# Mutating an antibody Fv against a Roadblock/LC7 domain protein

The target is a Roadblock/LC7 domain protein from Thermaceae: MSRHEELQGVVRSLRQAVPELTGAMVASTDGLSLATDLPEAEAARAAAMAATALGLGKRIAQTSALGGLEEVVVRGREGYLVVYAAGEKGVLAVTAPMGANLGLIHLEARQAASRIAQILG

The starting antibody, numbered sequentially along each chain: VH: QVQLVQSGAEVKKPGASVKVSCKGSGYTFEFAVLHWVRQAPGQRLEWIGEILAFYDEAKYNQKFKGRVTLTVDISASTAYMELSSLRSEDTAVYYCARLQLLLFPYVIGIWGQGTLVTVSS VL: DVVMTQSPLSLPVTPGEPASISCRSSQSVVDVFGFNLLNWYLQKPGQSPQLLIYGASNRASGVPDRFSGSGSGTDFTLKISRVEAEDVGVYYCMQSLQLPKTFGQGTKVEIK

All structures and outcomes here are computed predictions, untested by experiment.

## Step 1: Light phenylalanine 33 to arginine

Light Phe33 rests against target Glu42, Arg45 and Met49. Its mutation to arginine is predicted to be damaging, so the parent sequence stays. The variant has no reliable pose, which leaves the cause unclear.

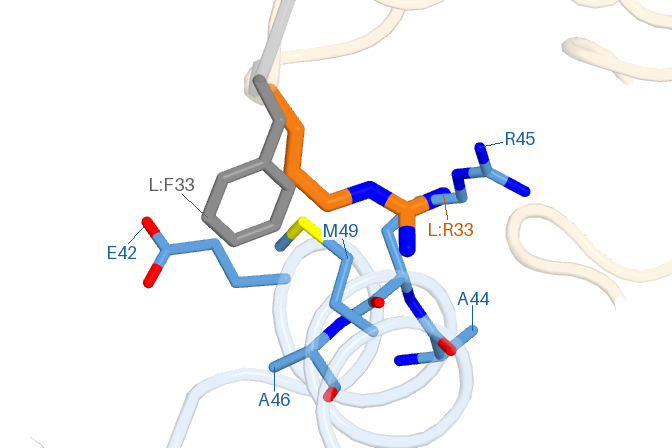
Light phenylalanine 33 (gray) to arginine (orange), overlaid on the parent pose, with target Glu42, Arg45 and Met49 in blue. Each close-up shows one of several predicted models, with close polar atoms joined by dashes; the discussion ignores those that don't recur across predictions.

## Step 2: Light valine 32 to lysine and phenylalanine 33 to asparagine

Light Val32 grazes target Glu42, which light Phe33 also contacts. The calculation disfavors this pair, and it is dropped. The antibody again cannot be placed confidently, and neither mutation can be blamed alone.

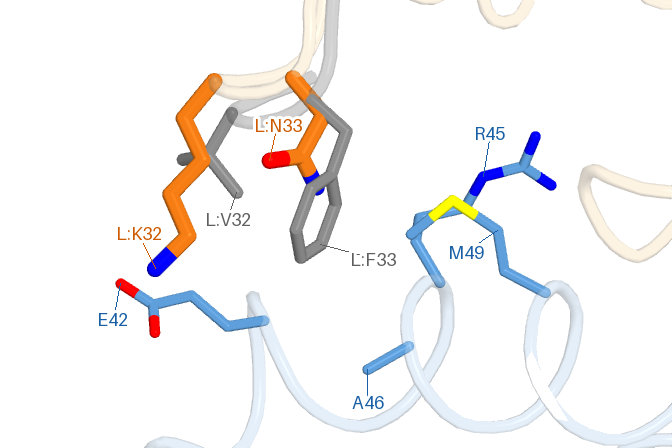
Light valine 32 to lysine and phenylalanine 33 to asparagine, overlaid on the parent pose near target Glu42, Arg45 and Met49.

## Step 3: Heavy tyrosine 106 to leucine

Heavy Tyr106 makes no stable contact with the target. Leucine is predicted to be strongly advantageous and enters the parent sequence. It packs against target Gly31, while light Val32 gains contact with target Ala41. The smaller side chain may let the antibody settle closer.

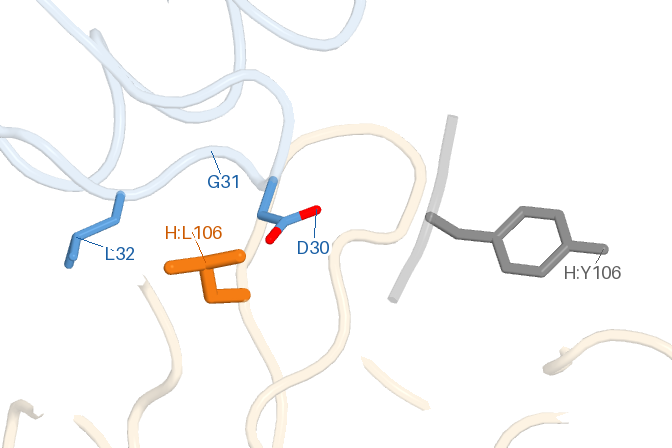
Heavy tyrosine 106 to leucine near target Gly31, with the old antibody overlaid on the new pose.

## Step 4: Light valine 32 to arginine

Light Val32 now lies against target Ala41 and Glu42. Arginine is disfavored and is not kept. It forms a salt bridge with Glu42 but loses Ala41, suggesting that a compact nonpolar fit is worth more here than a charge pair.

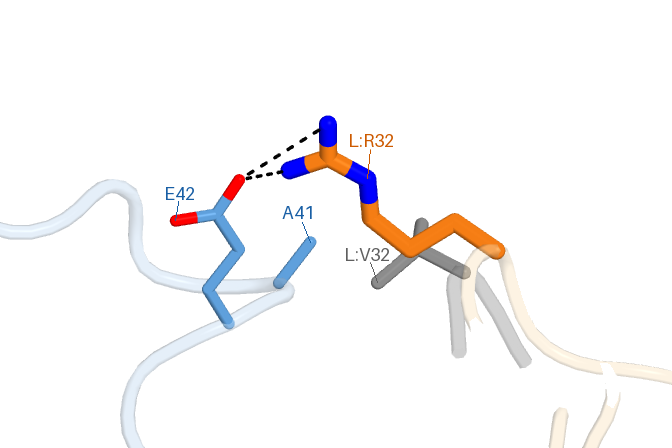
Light valine 32 to arginine beside target Ala41 and Glu42.

## Step 5: Heavy glutamate 30 to glutamine and leucine 101 to methionine

Heavy Glu30 forms salt bridges with target Arg3 and Lys89; heavy Leu101 touches target Asp30, Ala48 and Ala51. Predicted to be severely damaging, the pair is discarded. No dependable pose emerges. Neutralizing the glutamate may contribute, but its effect is not isolated.

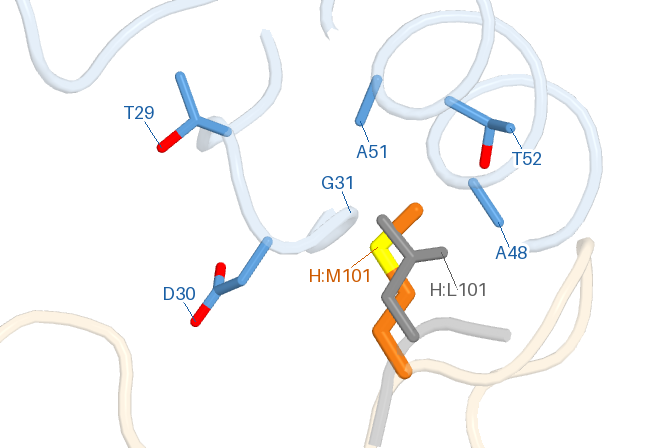
Heavy leucine 101 to methionine near target Asp30, Ala48 and Ala51.

## Step 6: Heavy arginine 98 to tyrosine and leucine 103 to histidine

Heavy Arg98 pairs with target Asp30, and heavy Leu103 makes a backbone hydrogen bond to target Thr52. The calculation favors the parent sequence over this variant. Histidine preserves the backbone bond, whereas tyrosine makes no lasting contact, so the missing salt bridge is a plausible cause.

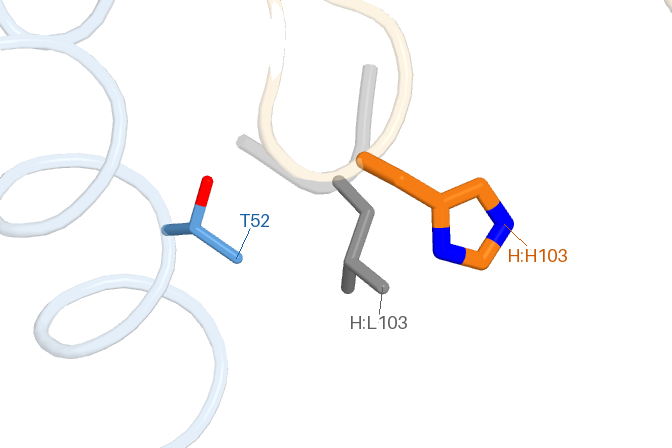
Heavy leucine 103 to histidine beside target Thr52.

## Step 7: Heavy leucine 101 to aspartate and light phenylalanine 33 to tryptophan

The leucine contacts target Asp30, Ala48 and Ala51; the phenylalanine covers target Glu42, Arg45 and Met49. The combination is strongly disfavored and set aside. Without a trustworthy pose, repulsion between the new aspartate and target Asp30 remains a conjecture.

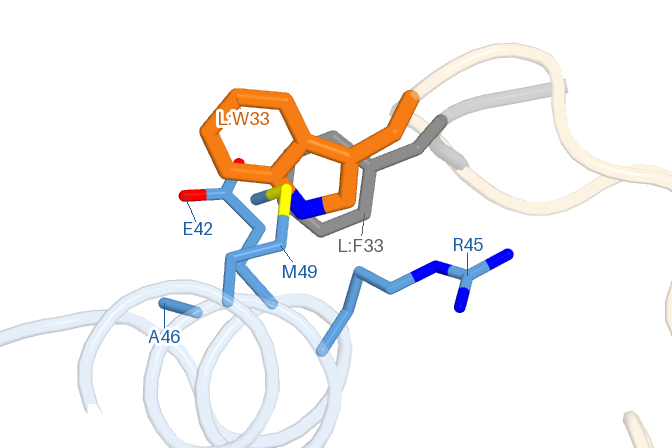
Light phenylalanine 33 to tryptophan near target Glu42, Arg45 and Met49.

## Step 8: Light valine 32 to alanine and phenylalanine 35 to isoleucine

Light Val32 meets target Ala41 and Glu42, while light Phe35 leans on target Arg45. These mutations are predicted to be very damaging and are dropped. The pose is uncertain, but smaller side chains may cover this target helix less well.

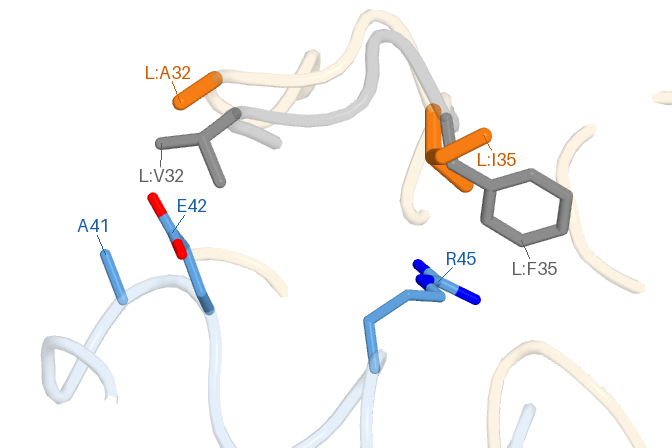
Light valine 32 to alanine and phenylalanine 35 to isoleucine, overlaid on the parent pose near target Ala41, Glu42 and Arg45.

## Step 9: Heavy phenylalanine 54 to tryptophan and proline 105 to isoleucine

Heavy Phe54 sits against target Arg3, His4 and Leu34; heavy Pro105 skims target Arg45 and Ala48. The calculation favors the pair, and both carry forward. Tryptophan adds target Leu7, Leu120 and a hydrogen bond to the Leu34 backbone. Isoleucine remains peripheral, but neighboring heavy Phe104 gains packing against target Thr52 and a backbone hydrogen bond to target Arg45, which light Asp31 now also presses against. Either mutation could be responsible.

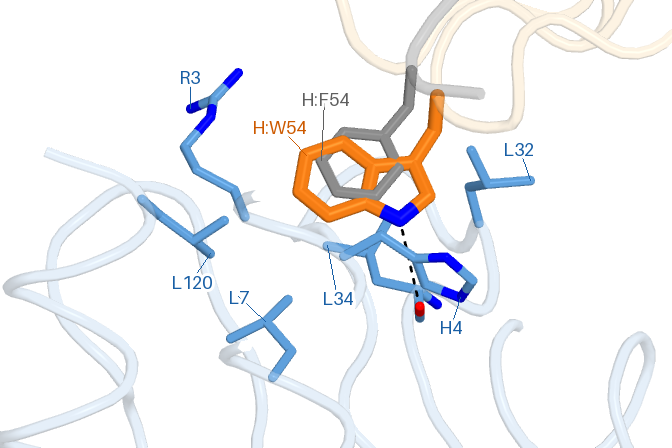
Heavy phenylalanine 54 to tryptophan among target Arg3, His4, Leu7, Leu34 and Leu120.

## Step 10: Heavy tyrosine 55 to phenylalanine and isoleucine 105 to phenylalanine

Heavy Tyr55 touches target His4 and Leu34 and hydrogen-bonds to the target backbone at Ser33 and Leu34. Heavy Ile105 brushes target Arg45 and Ala48. Predicted to be advantageous, the pair joins the parent sequence. Phe55 keeps the packing without the hydrogen bonds, and Phe105 stays marginal. Heavy Trp54 also loses its hydrogen bond, and light Asp31 its packing, so the contacts do not explain the gain.

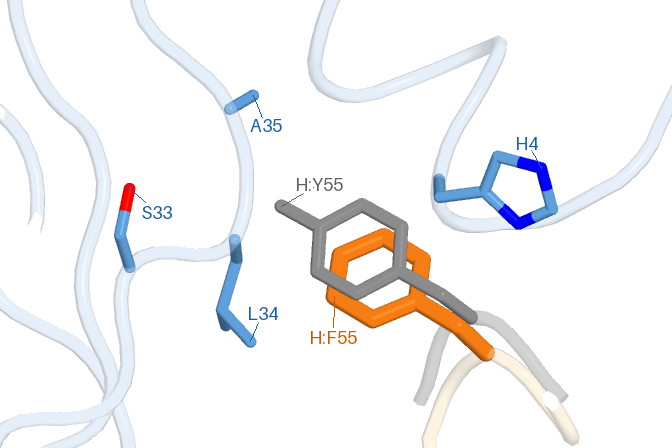
Heavy tyrosine 55 to phenylalanine beside target His4, Ser33 and Leu34.

## Step 11: Heavy glutamate 30 to tryptophan and leucine 103 to threonine

The glutamate bridges target Arg3 and Lys89; the leucine has its backbone bond to target Thr52. The calculation strongly disfavors this variant, and the parent sequence stands. Both new residues make only glancing contact, so the lost polar interactions probably matter.

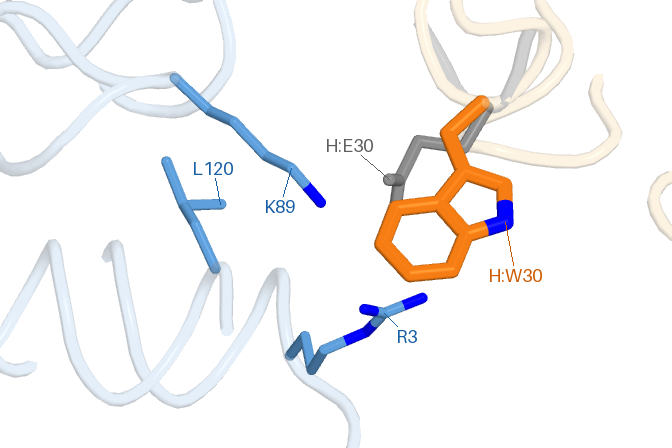
Heavy glutamate 30 to tryptophan near target Arg3, Lys89 and Leu120.

## Step 12: Heavy tryptophan 54 to valine and phenylalanine 104 to serine

Heavy Trp54 covers target Arg3, His4, Leu34 and Leu120; heavy Phe104 lies on target Met49 and Thr52. The pair is predicted to be highly damaging and is discarded. Valine scarcely reaches the target. Serine keeps the packing partners and hydrogen-bonds to target Arg45 and Thr52, while heavy Leu103 loses its backbone bond. New packing by heavy Leu52, Phe105 and Leu106 apparently cannot offset the lost aromatic bulk.

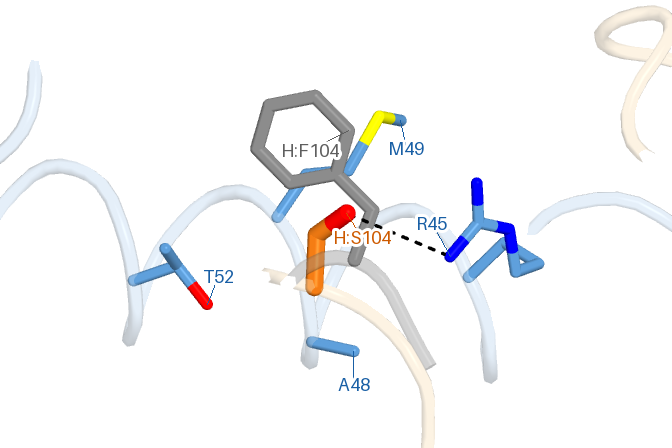
Heavy phenylalanine 104 to serine beside target Arg45, Met49 and Thr52.

## Step 13: Heavy threonine 28 to asparagine and leucine 101 to phenylalanine

Heavy Thr28 has no consistent partner; heavy Leu101 contacts target Asp30, Gly31, Ala48 and Ala51. Disfavored by the calculation, the pair is dropped. Asparagine stays disengaged, and phenylalanine adds target Thr52, so the contacts offer no clear explanation.

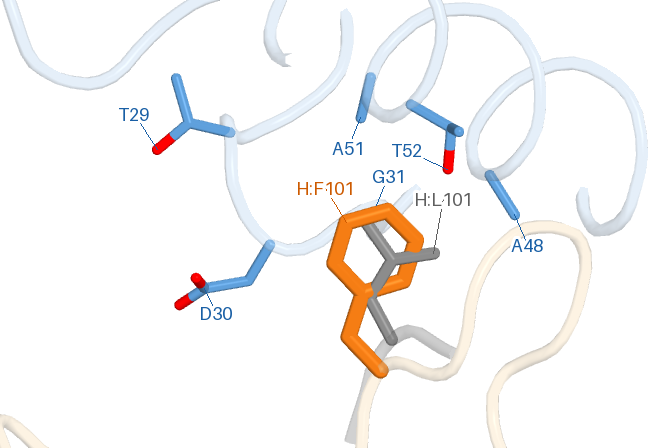
Heavy leucine 101 to phenylalanine among target Asp30, Gly31, Ala48, Ala51 and Thr52.

## Step 14: Heavy glutamate 30 to tryptophan and phenylalanine 55 to threonine

Heavy Glu30 pairs with target Arg3 and Lys89, and heavy Phe55 rests on target His4 and Leu34. This variant is predicted to be damaging and is not kept. Tryptophan packs against target Arg3, Lys89 and Leu120, while threonine loses steady contact. That packing seems insufficient to replace both the salt bridges and the Phe55 ring.

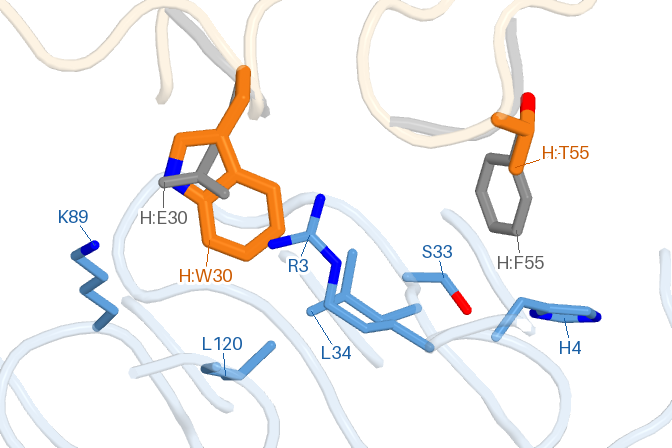
Heavy glutamate 30 to tryptophan and phenylalanine 55 to threonine near target Arg3, His4, Leu34 and Lys89.

## Step 15: Heavy tryptophan 54 to phenylalanine and light phenylalanine 33 to lysine

Heavy Trp54 touches target Arg3, His4, Leu34 and Leu120; light Phe33 touches target Glu42, Arg45 and Met49. The calculation favors the variant, which becomes the parent sequence. Heavy Phe54 retains those partners and adds target Leu7. Light Lys33 gives up Arg45 and Met49 but forms a salt bridge with Glu42. The benefit could come from ring fit, charge pairing or both.

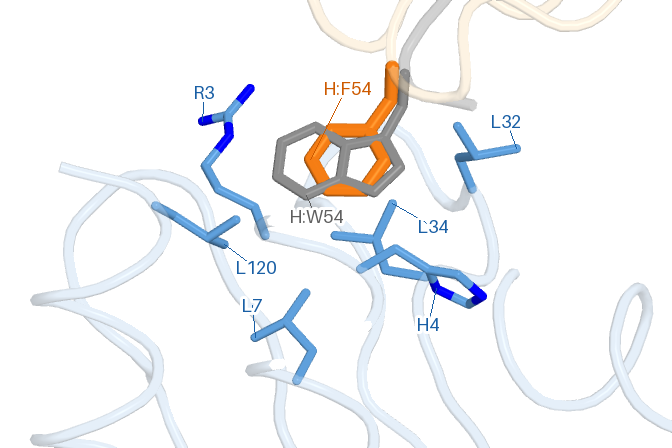
Heavy tryptophan 54 to phenylalanine among target Arg3, His4, Leu7, Leu34 and Leu120.

## Step 16: Heavy phenylalanine 54 to tryptophan and light leucine 37 to glutamine

Heavy Phe54 contacts target Arg3, His4, Leu7, Leu34 and Leu120; light Leu37 only grazes target Arg45. The pair is strongly disfavored and dropped. Tryptophan loses His4, and glutamine remains marginal. The backbone bond to target Thr52 shifts from heavy Leu103 to Phe104, and heavy Phe105 settles against Arg45. This may reflect an unfavorable loop adjustment caused by either mutation.

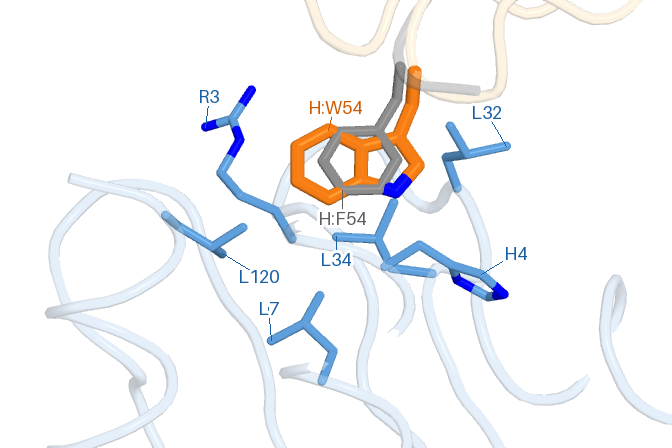
Heavy phenylalanine 54 to tryptophan near target Arg3, His4, Leu7, Leu34 and Leu120.

## What this target wants from a binder

The best design, from step 15, is strongly favored over the start and has a confidently predicted interface: VH: QVQLVQSGAEVKKPGASVKVSCKGSGYTFEFAVLHWVRQAPGQRLEWIGEILAFFDEAKYNQKFKGRVTLTVDISASTAYMELSSLRSEDTAVYYCARLQLLLFFLVIGIWGQGTLVTVSS VL: DVVMTQSPLSLPVTPGEPASISCRSSQSVVDVKGFNLLNWYLQKPGQSPQLLIYGASNRASGVPDRFSGSGSGTDFTLKISRVEAEDVGVYYCMQSLQLPKTFGQGTKVEIK

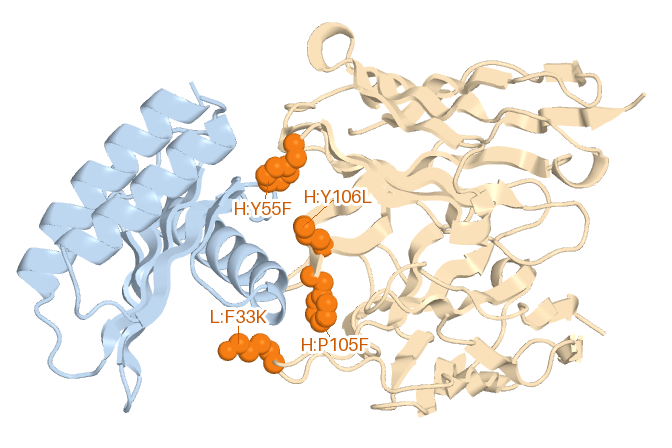
The final complex, with the target pale blue, the antibody pale orange and side chains differing from the start as orange spheres.

The retained changes are heavy Phe55, Phe105 and Leu106 and light Lys33. Only Leu106, against target Gly31, shows its predicted advantage in isolation.

The predictions favor aromatic rings at heavy 31, 54 and 55 around target Leu34, leucines at heavy 101 and 106 against the target's Gly31 loop, and phenylalanine at heavy 104 over target Met49 and Thr52. Light Val32 and Phe35 extend this nonpolar packing, and heavy 103 and 104 supply backbone hydrogen bonds. The favored design also matches charges: heavy Glu30 with target Arg3 and Lys89, heavy Arg98 with target Asp30, light Asp31 with target Arg45, and light Lys33 with target Glu42. Position 31 is never varied in either chain, so those roles rest on modelled contacts alone.

The predictions disfavor arginine at light 32 and, in the starting sequence, at light 33. Paired mutations argue more tentatively against removing the charge at heavy 30 or 98, replacing heavy Leu101, or giving up the rings at heavy 54, 55 and 104 or light 35.